# Designing a minibinder against a viral tail protein

The target is a tail protein from a viral metagenome.

Target sequence: MITLAKEKETKKKDEEWDEIDTTPRSMSVGETIEGKFSGTRPGKFGKIFMLDKGDGTVYNIYGGIQFDSVLTQDSVGIRFRIRCLGKEKTSRGMEVWTYKFHKARLTSEQT

Starting binder: MSLFERFLAKGMTAKDMAKELKKMKYEELAKADSEESKEEVNRHFEIALESIFFQLEERGLIDADDYYDFVN

Modelled complex:
Amino acid sequence: MITLAKEKETKKKDEEWDEIDTTPRSMSVGETIEGKFSGTRPGKFGKIFMLDKGDGTVYNIYGGIQFDSVLTQDSVGIRFRIRCLGKEKTSRGMEVWTYKFHKARLTSEQT
Amino acid sequence: MSLFERFLAKGMTAKDMAKELKKMKYEELAKADSEESKEEVNRHFEIALESIFFQLEERGLIDADDYYDFVN
């Protein structure tokens, strides 16, 4: 009996490559995301905010004015939790997309 | 370069910017094939309008009283 073992593909190593989805999106009402803020990039509808999830994947979020005021250059590297509250009126009566931000507290033991 | 900075570099007025954003919205809505996609396009547009309006206001190029006309 011939048992030609099929040549086992022990090599490798065609490195398997997965496409990373960088398609930007907006948060839905009630959505919560968590991640380390890693910076911004330009997008078709404005600035895209990037948050690293910690597993090699990244949120890419159109965020608007509240994101601009919270996720600044000084915030790079800080972990945030962000919840989308929907549109709310400002004191001047304008409706804007509104969010609740929490940032992780850094200690000397954490880096 | 931000979208706002690109618009300013083209010499666009606030009305020009609002018109261009609405055109962009229409073009994206024409590609959308579900209610969820349309809702997302609308959110992108609303977020862009808010950002551009507040940047114009910060520079004294639009009055807060013009917000309704700018977004509509």

All structures here are computed, as is every judgment of whether an edit strengthens, weakens or preserves binding; nothing was measured.

## Helix 3 and the target's strands

Design 1 is R6Y+E40M+F54V. In the binder, R6 grazes the target's G43 and K44, E40 rests on R25, and F54 packs against I65, M94 and V96. If built, would this variant be expected to outbind the starting design, our best so far?

Prediction: Probably not; it would fall short. Y6 makes no steady contact, M40 only brushes R25 and S26, and V54 retains just I65. Valine may be too small to span this hydrophobic patch, though any of the edits could contribute.

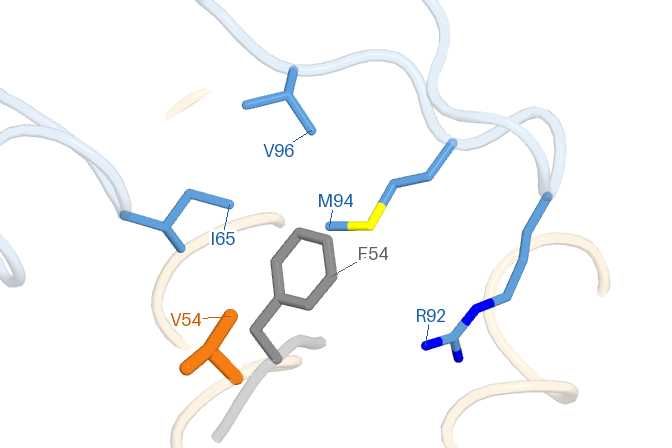
F54V beside the target's I65, M94 and V96, with the old side chain gray, the new one orange and target residues blue. Dashes in these pictures mark polar contacts in a single prediction; the text goes by what most predictions agree on, which may be fewer bonds.

Design 2 is M1Y+I47L+E50I. The binder's M1 has no regular partner, I47 lies against the target's Y62 and W97, and E50 touches V96 and W97 while hydrogen-bonding to the W97 backbone. In which direction does predicted binding move?

Prediction: Sharply downward. No reliable binding pose emerges. Isoleucine cannot make E50's side-chain hydrogen bond, but the other edits may also matter.

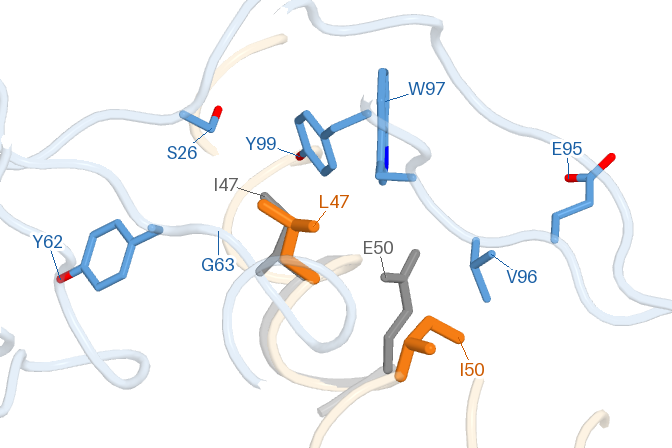
I47L and E50I with the target's Y62, V96 and W97.

Design 3 is E50I alone, replacing that same partner of the target's V96 and W97. Should we expect it to raise or lower binding?

Prediction: Lower it, most likely. The pose is again uncertain. Despite its hydrophobic neighbors, position 50 seems to need a polar group for the target's backbone.

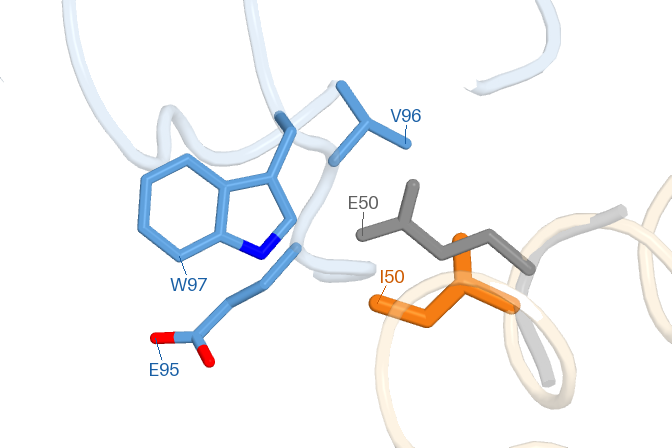
E50I beside the target's E95, V96 and W97.

Design 4 is E46G. The binder's E46 packs against the target's K87 and W97, forming a salt bridge with the first and a hydrogen bond with the second. How should this variant rank against the best design so far?

Prediction: Far below it, with no dependable pose. Glycine has no side chain to make these contacts and may also loosen the helix.

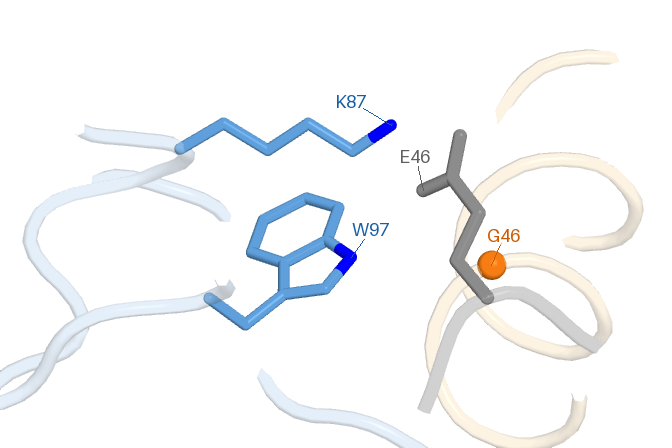
E46G with the target's K87 and W97.

Design 5 is E40Y+R43V+I47Y. The binder's E40 touches the target's R25, and I47 touches Y62 and W97. R43 hydrogen-bonds to S26 and the M27 backbone and leans on S28 and W97. Is the predicted effect on affinity enhancing, neutral or detrimental?

Prediction: Strongly detrimental. The binder cannot be placed with confidence. Tyrosine might crowd the space I47 fills, but the edits cannot be separated.

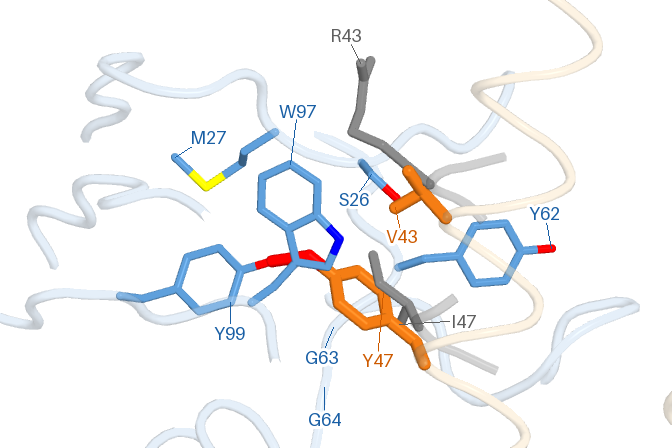
I47Y and R43V among the target's S26, M27, Y62 and W97.

Design 6 is E40I+R43Y+E46Q. These binder positions face, respectively, the target's R25, the S26 loop and W97, and K87 and W97. Keep or toss?

Prediction: Toss; binding worsens. I40 grazes P24, Y43 packs on S26 and W97 and hydrogen-bonds to Y99, and Q46 touches W97 and bonds to the E95 backbone. Other contacts rearrange, with the binder's Y67 leaving M94 and E95. The lost K87 salt bridge is one plausible cost.

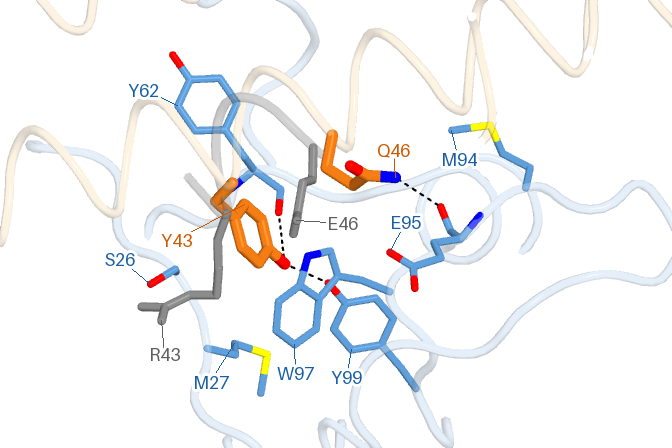
R43Y and E46Q near the target's S26, E95, W97 and Y99.

## Around the target's S26, F45 and K87

Design 7 is H44N. The binder's H44 packs against the target's R25, S26, F45 and Y62 and hydrogen-bonds to the S26 backbone. Would this variant be expected to beat the best design so far?

Prediction: Most likely, yes, and H44N is carried forward. N44 hydrogen-bonds to S26 itself and still touches F45 and Y62. The compact amide probably suits this partly polar site better than a ring does.

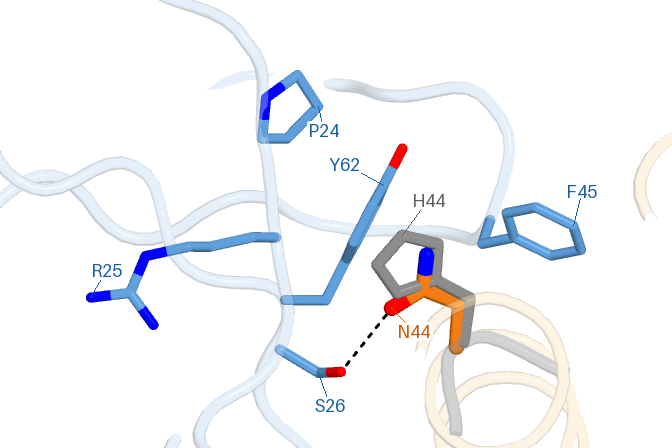
H44N with the target's R25, S26, F45 and Y62.

Design 8 is R43T. The binder's R43 now hydrogen-bonds to the target's S26 and the M27 backbone and packs on M27 and W97. Which way does predicted binding go?

Prediction: No real change, so R43 stays. T43 lies against S26 and W97 without those hydrogen bonds, and some packing on the target's K44 and R25 disappears elsewhere. Arginine's bonds appear dispensable, perhaps because they compete with water.

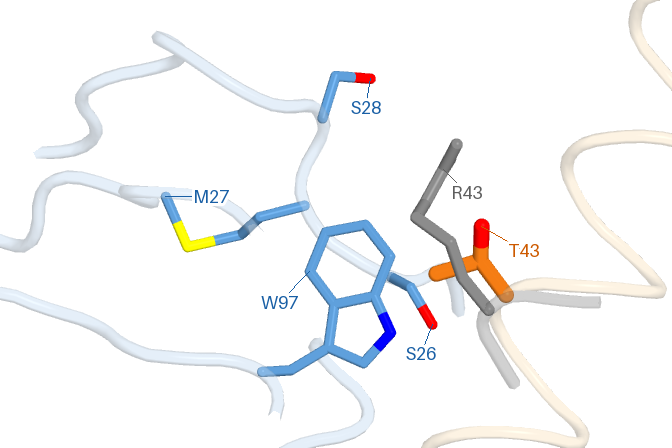
R43T beside the target's S26, M27 and W97.

Design 9 is E46F, replacing the binder's salt bridge to the target's K87 and hydrogen bond to W97. Would it be expected to raise or lower binding?

Prediction: Lower it, most likely. F46 packs against K87, E95 and W97, yet this apparently cannot replace the polar interactions. With glycine also faring poorly, the carboxylate looks important.

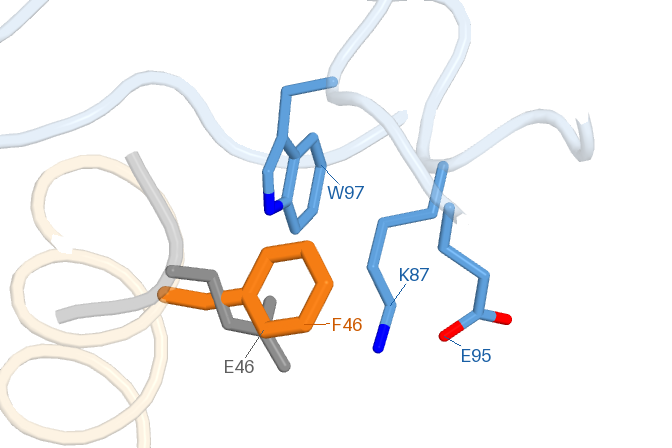
E46F with the target's K87, E95 and W97.

Design 10 is E28D. On binder helix 2, E28 packs against the target's K44 and F45 and forms a salt bridge with K44. Where should it rank against the best design so far?

Prediction: Below it. D28 keeps the salt bridge but loses the packing. The charge is the same, so glutamate's extra carbon probably matters for reach.

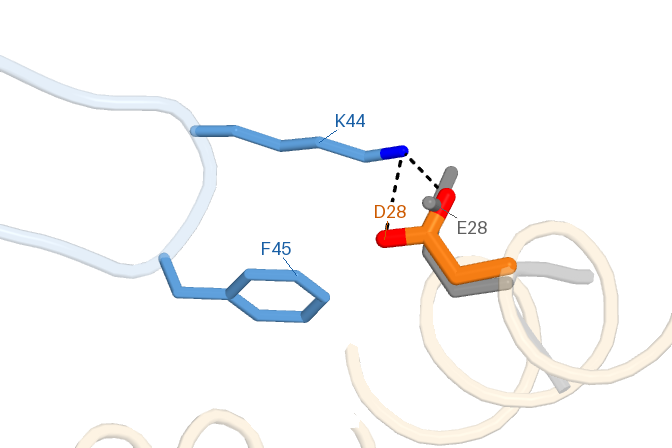
E28D beside the target's K44 and F45.

## The target's R92 to W97 stretch

Design 11 is E50Q+Y67F+Y68D. The binder's E50 touches the target's V96 and W97 and bonds to the W97 backbone. On helix 4, Y67 rests on M94, while Y68 has no steady contact. Is the predicted effect enhancing, neutral or detrimental?

Prediction: Enhancing, and all three edits join H44N. Q50 hydrogen-bonds to the backbone of both E95 and W97, F67 packs on R92 and M94, and D68 has no regular partner. An amide can donate as well as accept hydrogen bonds, which plausibly suits a strand edge, although its contribution is not isolated.

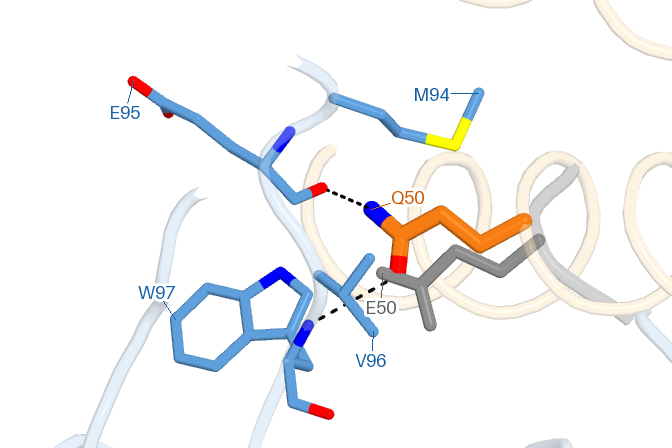
E50Q along the target's M94, E95, V96 and W97.

Design 12 is M1Q+F45A+E57Y. The binder's M1 brushes the target's P42, its F45 grazes the target's own F45, and E57 forms a salt bridge with R92. Keep or toss?

Prediction: Keep; binding improves, and this becomes the best design so far. Q1 makes no steady contact, A45 packs on the target's F45, and Y57 only skims R92. Elsewhere, the binder's E46 gains packing on K87 and W97 and A64 on R92, while L3 loses its packing on F45. Alanine may allow a closer fit, but the contacts do not single out a cause.

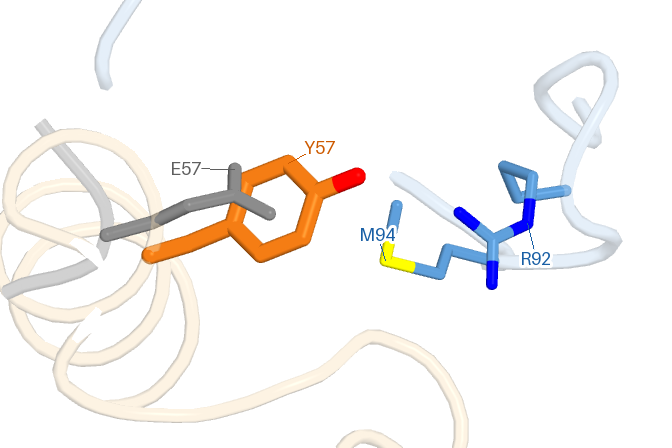
E57Y near the target's R92 and M94.

## Along helix 3 and its flanks

Design 13 is E46R+F53L+F67L. The binder's E46 pairs with the target's K87 and W97, F53 packs on M94, and F67 on M94 and E95. Would this variant be expected to outbind the best design so far?

Prediction: Probably not; it would fall far short, and no trustworthy pose is found. Charge reversal beside K87 and smaller side chains over M94 could both hurt.

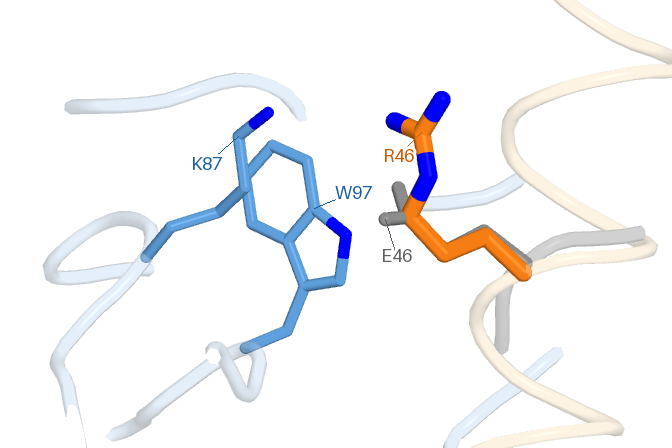
E46R with the target's K87 and W97.

Design 14 is E40R+R43D+F67W. The binder's E40 touches the target's R25 and bonds to the S26 backbone. R43 bonds to S26 and M27 and packs on both and on W97, while F67 covers M94 and E95. In which direction does predicted binding shift?

Prediction: Downward. R40 still touches R25, D43 retains only a bond from its backbone to S26, and W67 keeps the same partners. Arginine beside R25, or the lost packing on W97 that threonine preserved, might be responsible.

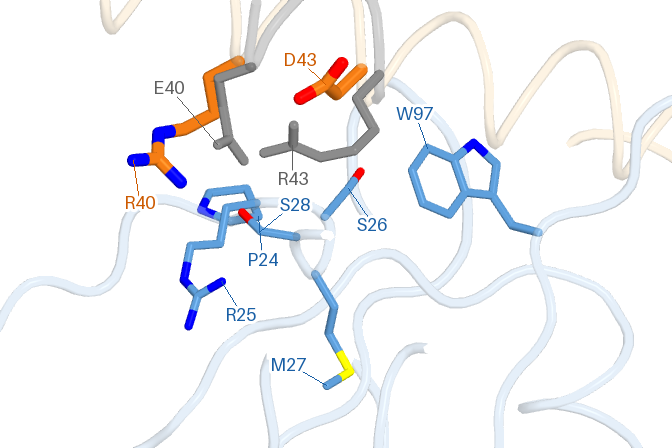
R43D and E40R with the target's R25, S26, M27 and W97.

Design 15 is L3I+E40L+E46R. The binder's L3 grazes the target's K44, F45 and G46, E40 meets R25 and S26, and E46 meets K87 and W97. Should we expect stronger or weaker binding?

Prediction: Much weaker, most likely, with no convincing pose. Leucine cannot form a side-chain hydrogen bond to S26, but E46R, shared with design 13, is the likelier cause.

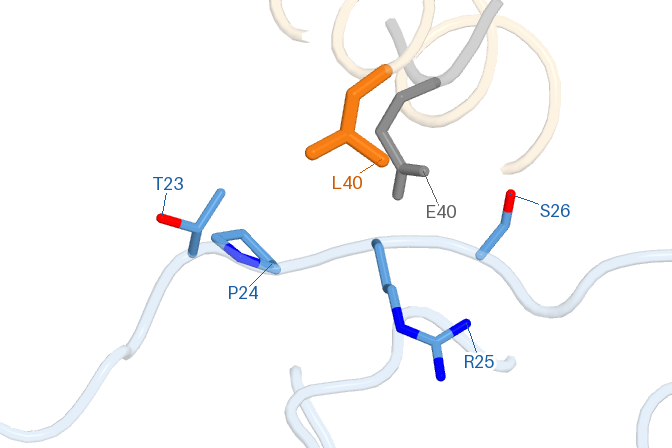
E40L beside the target's P24, R25 and S26.

Design 16 is E46R alone, at the binder position that pairs with the target's K87 and W97. How should it rank against the best design so far?

Prediction: Far below it. R46 brings a positive charge close to K87 and bonds to the E95 backbone. The pose shifts, breaking the binder's E40 bond to S26, Q50 bond to E95 and F54 packing on I65. Repulsion in place of a salt bridge is the likely reason, and could account for designs 13 and 15 too.

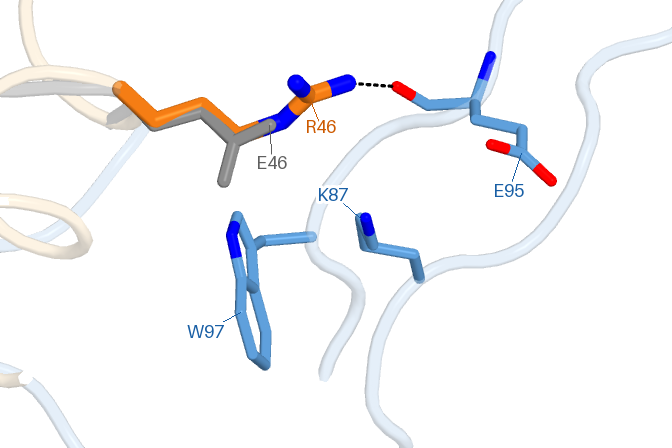
E46R near the target's K87, E95 and W97.

## The whole interface

The best design overall is design 12, carrying M1Q+H44N+F45A+E50Q+E57Y+Y67F+Y68D. It is predicted to bind far better than the start, with a confidently modelled interface.

Final binder: QSLFERFLAKGMTAKDMAKELKKMKYEELAKADSEESKEEVNRNAEIALQSIFFQLYERGLIDADDFDDFVN

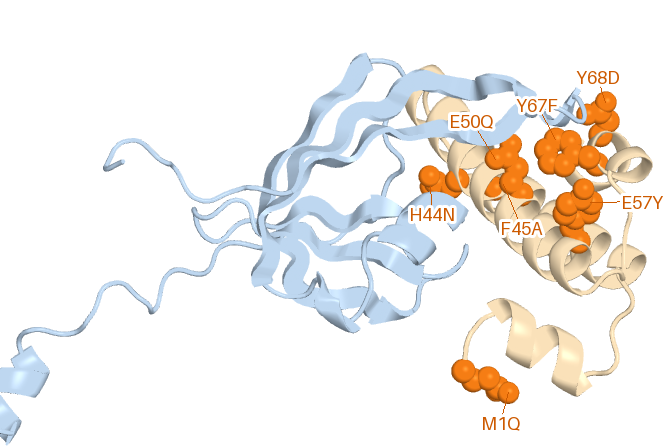
The final complex, with the target pale blue, the binder pale orange and side chains that differ from the start as orange spheres.

The predictions favor a binder whose helix 3 carries most of the interface. Single edits support glutamate at 46 for the target's K87 and W97, asparagine at 44 for S26, and a polar residue at 50 for the strand backbone, where the best design has glutamine. On helix 2, glutamate at 28 is preferred for reaching the target's K44 and F45. Position 43 accepts arginine or threonine.

With less certainty, since they changed only in groups, the predictions favor the binder's E40 by the target's R25, I47 against W97, a small A45 against F45, and F53, F54 and F67 over the patch around M94. They argue against isoleucine at 50, a shorter acid at 28 and, above all, removing or reversing the negative charge at 46.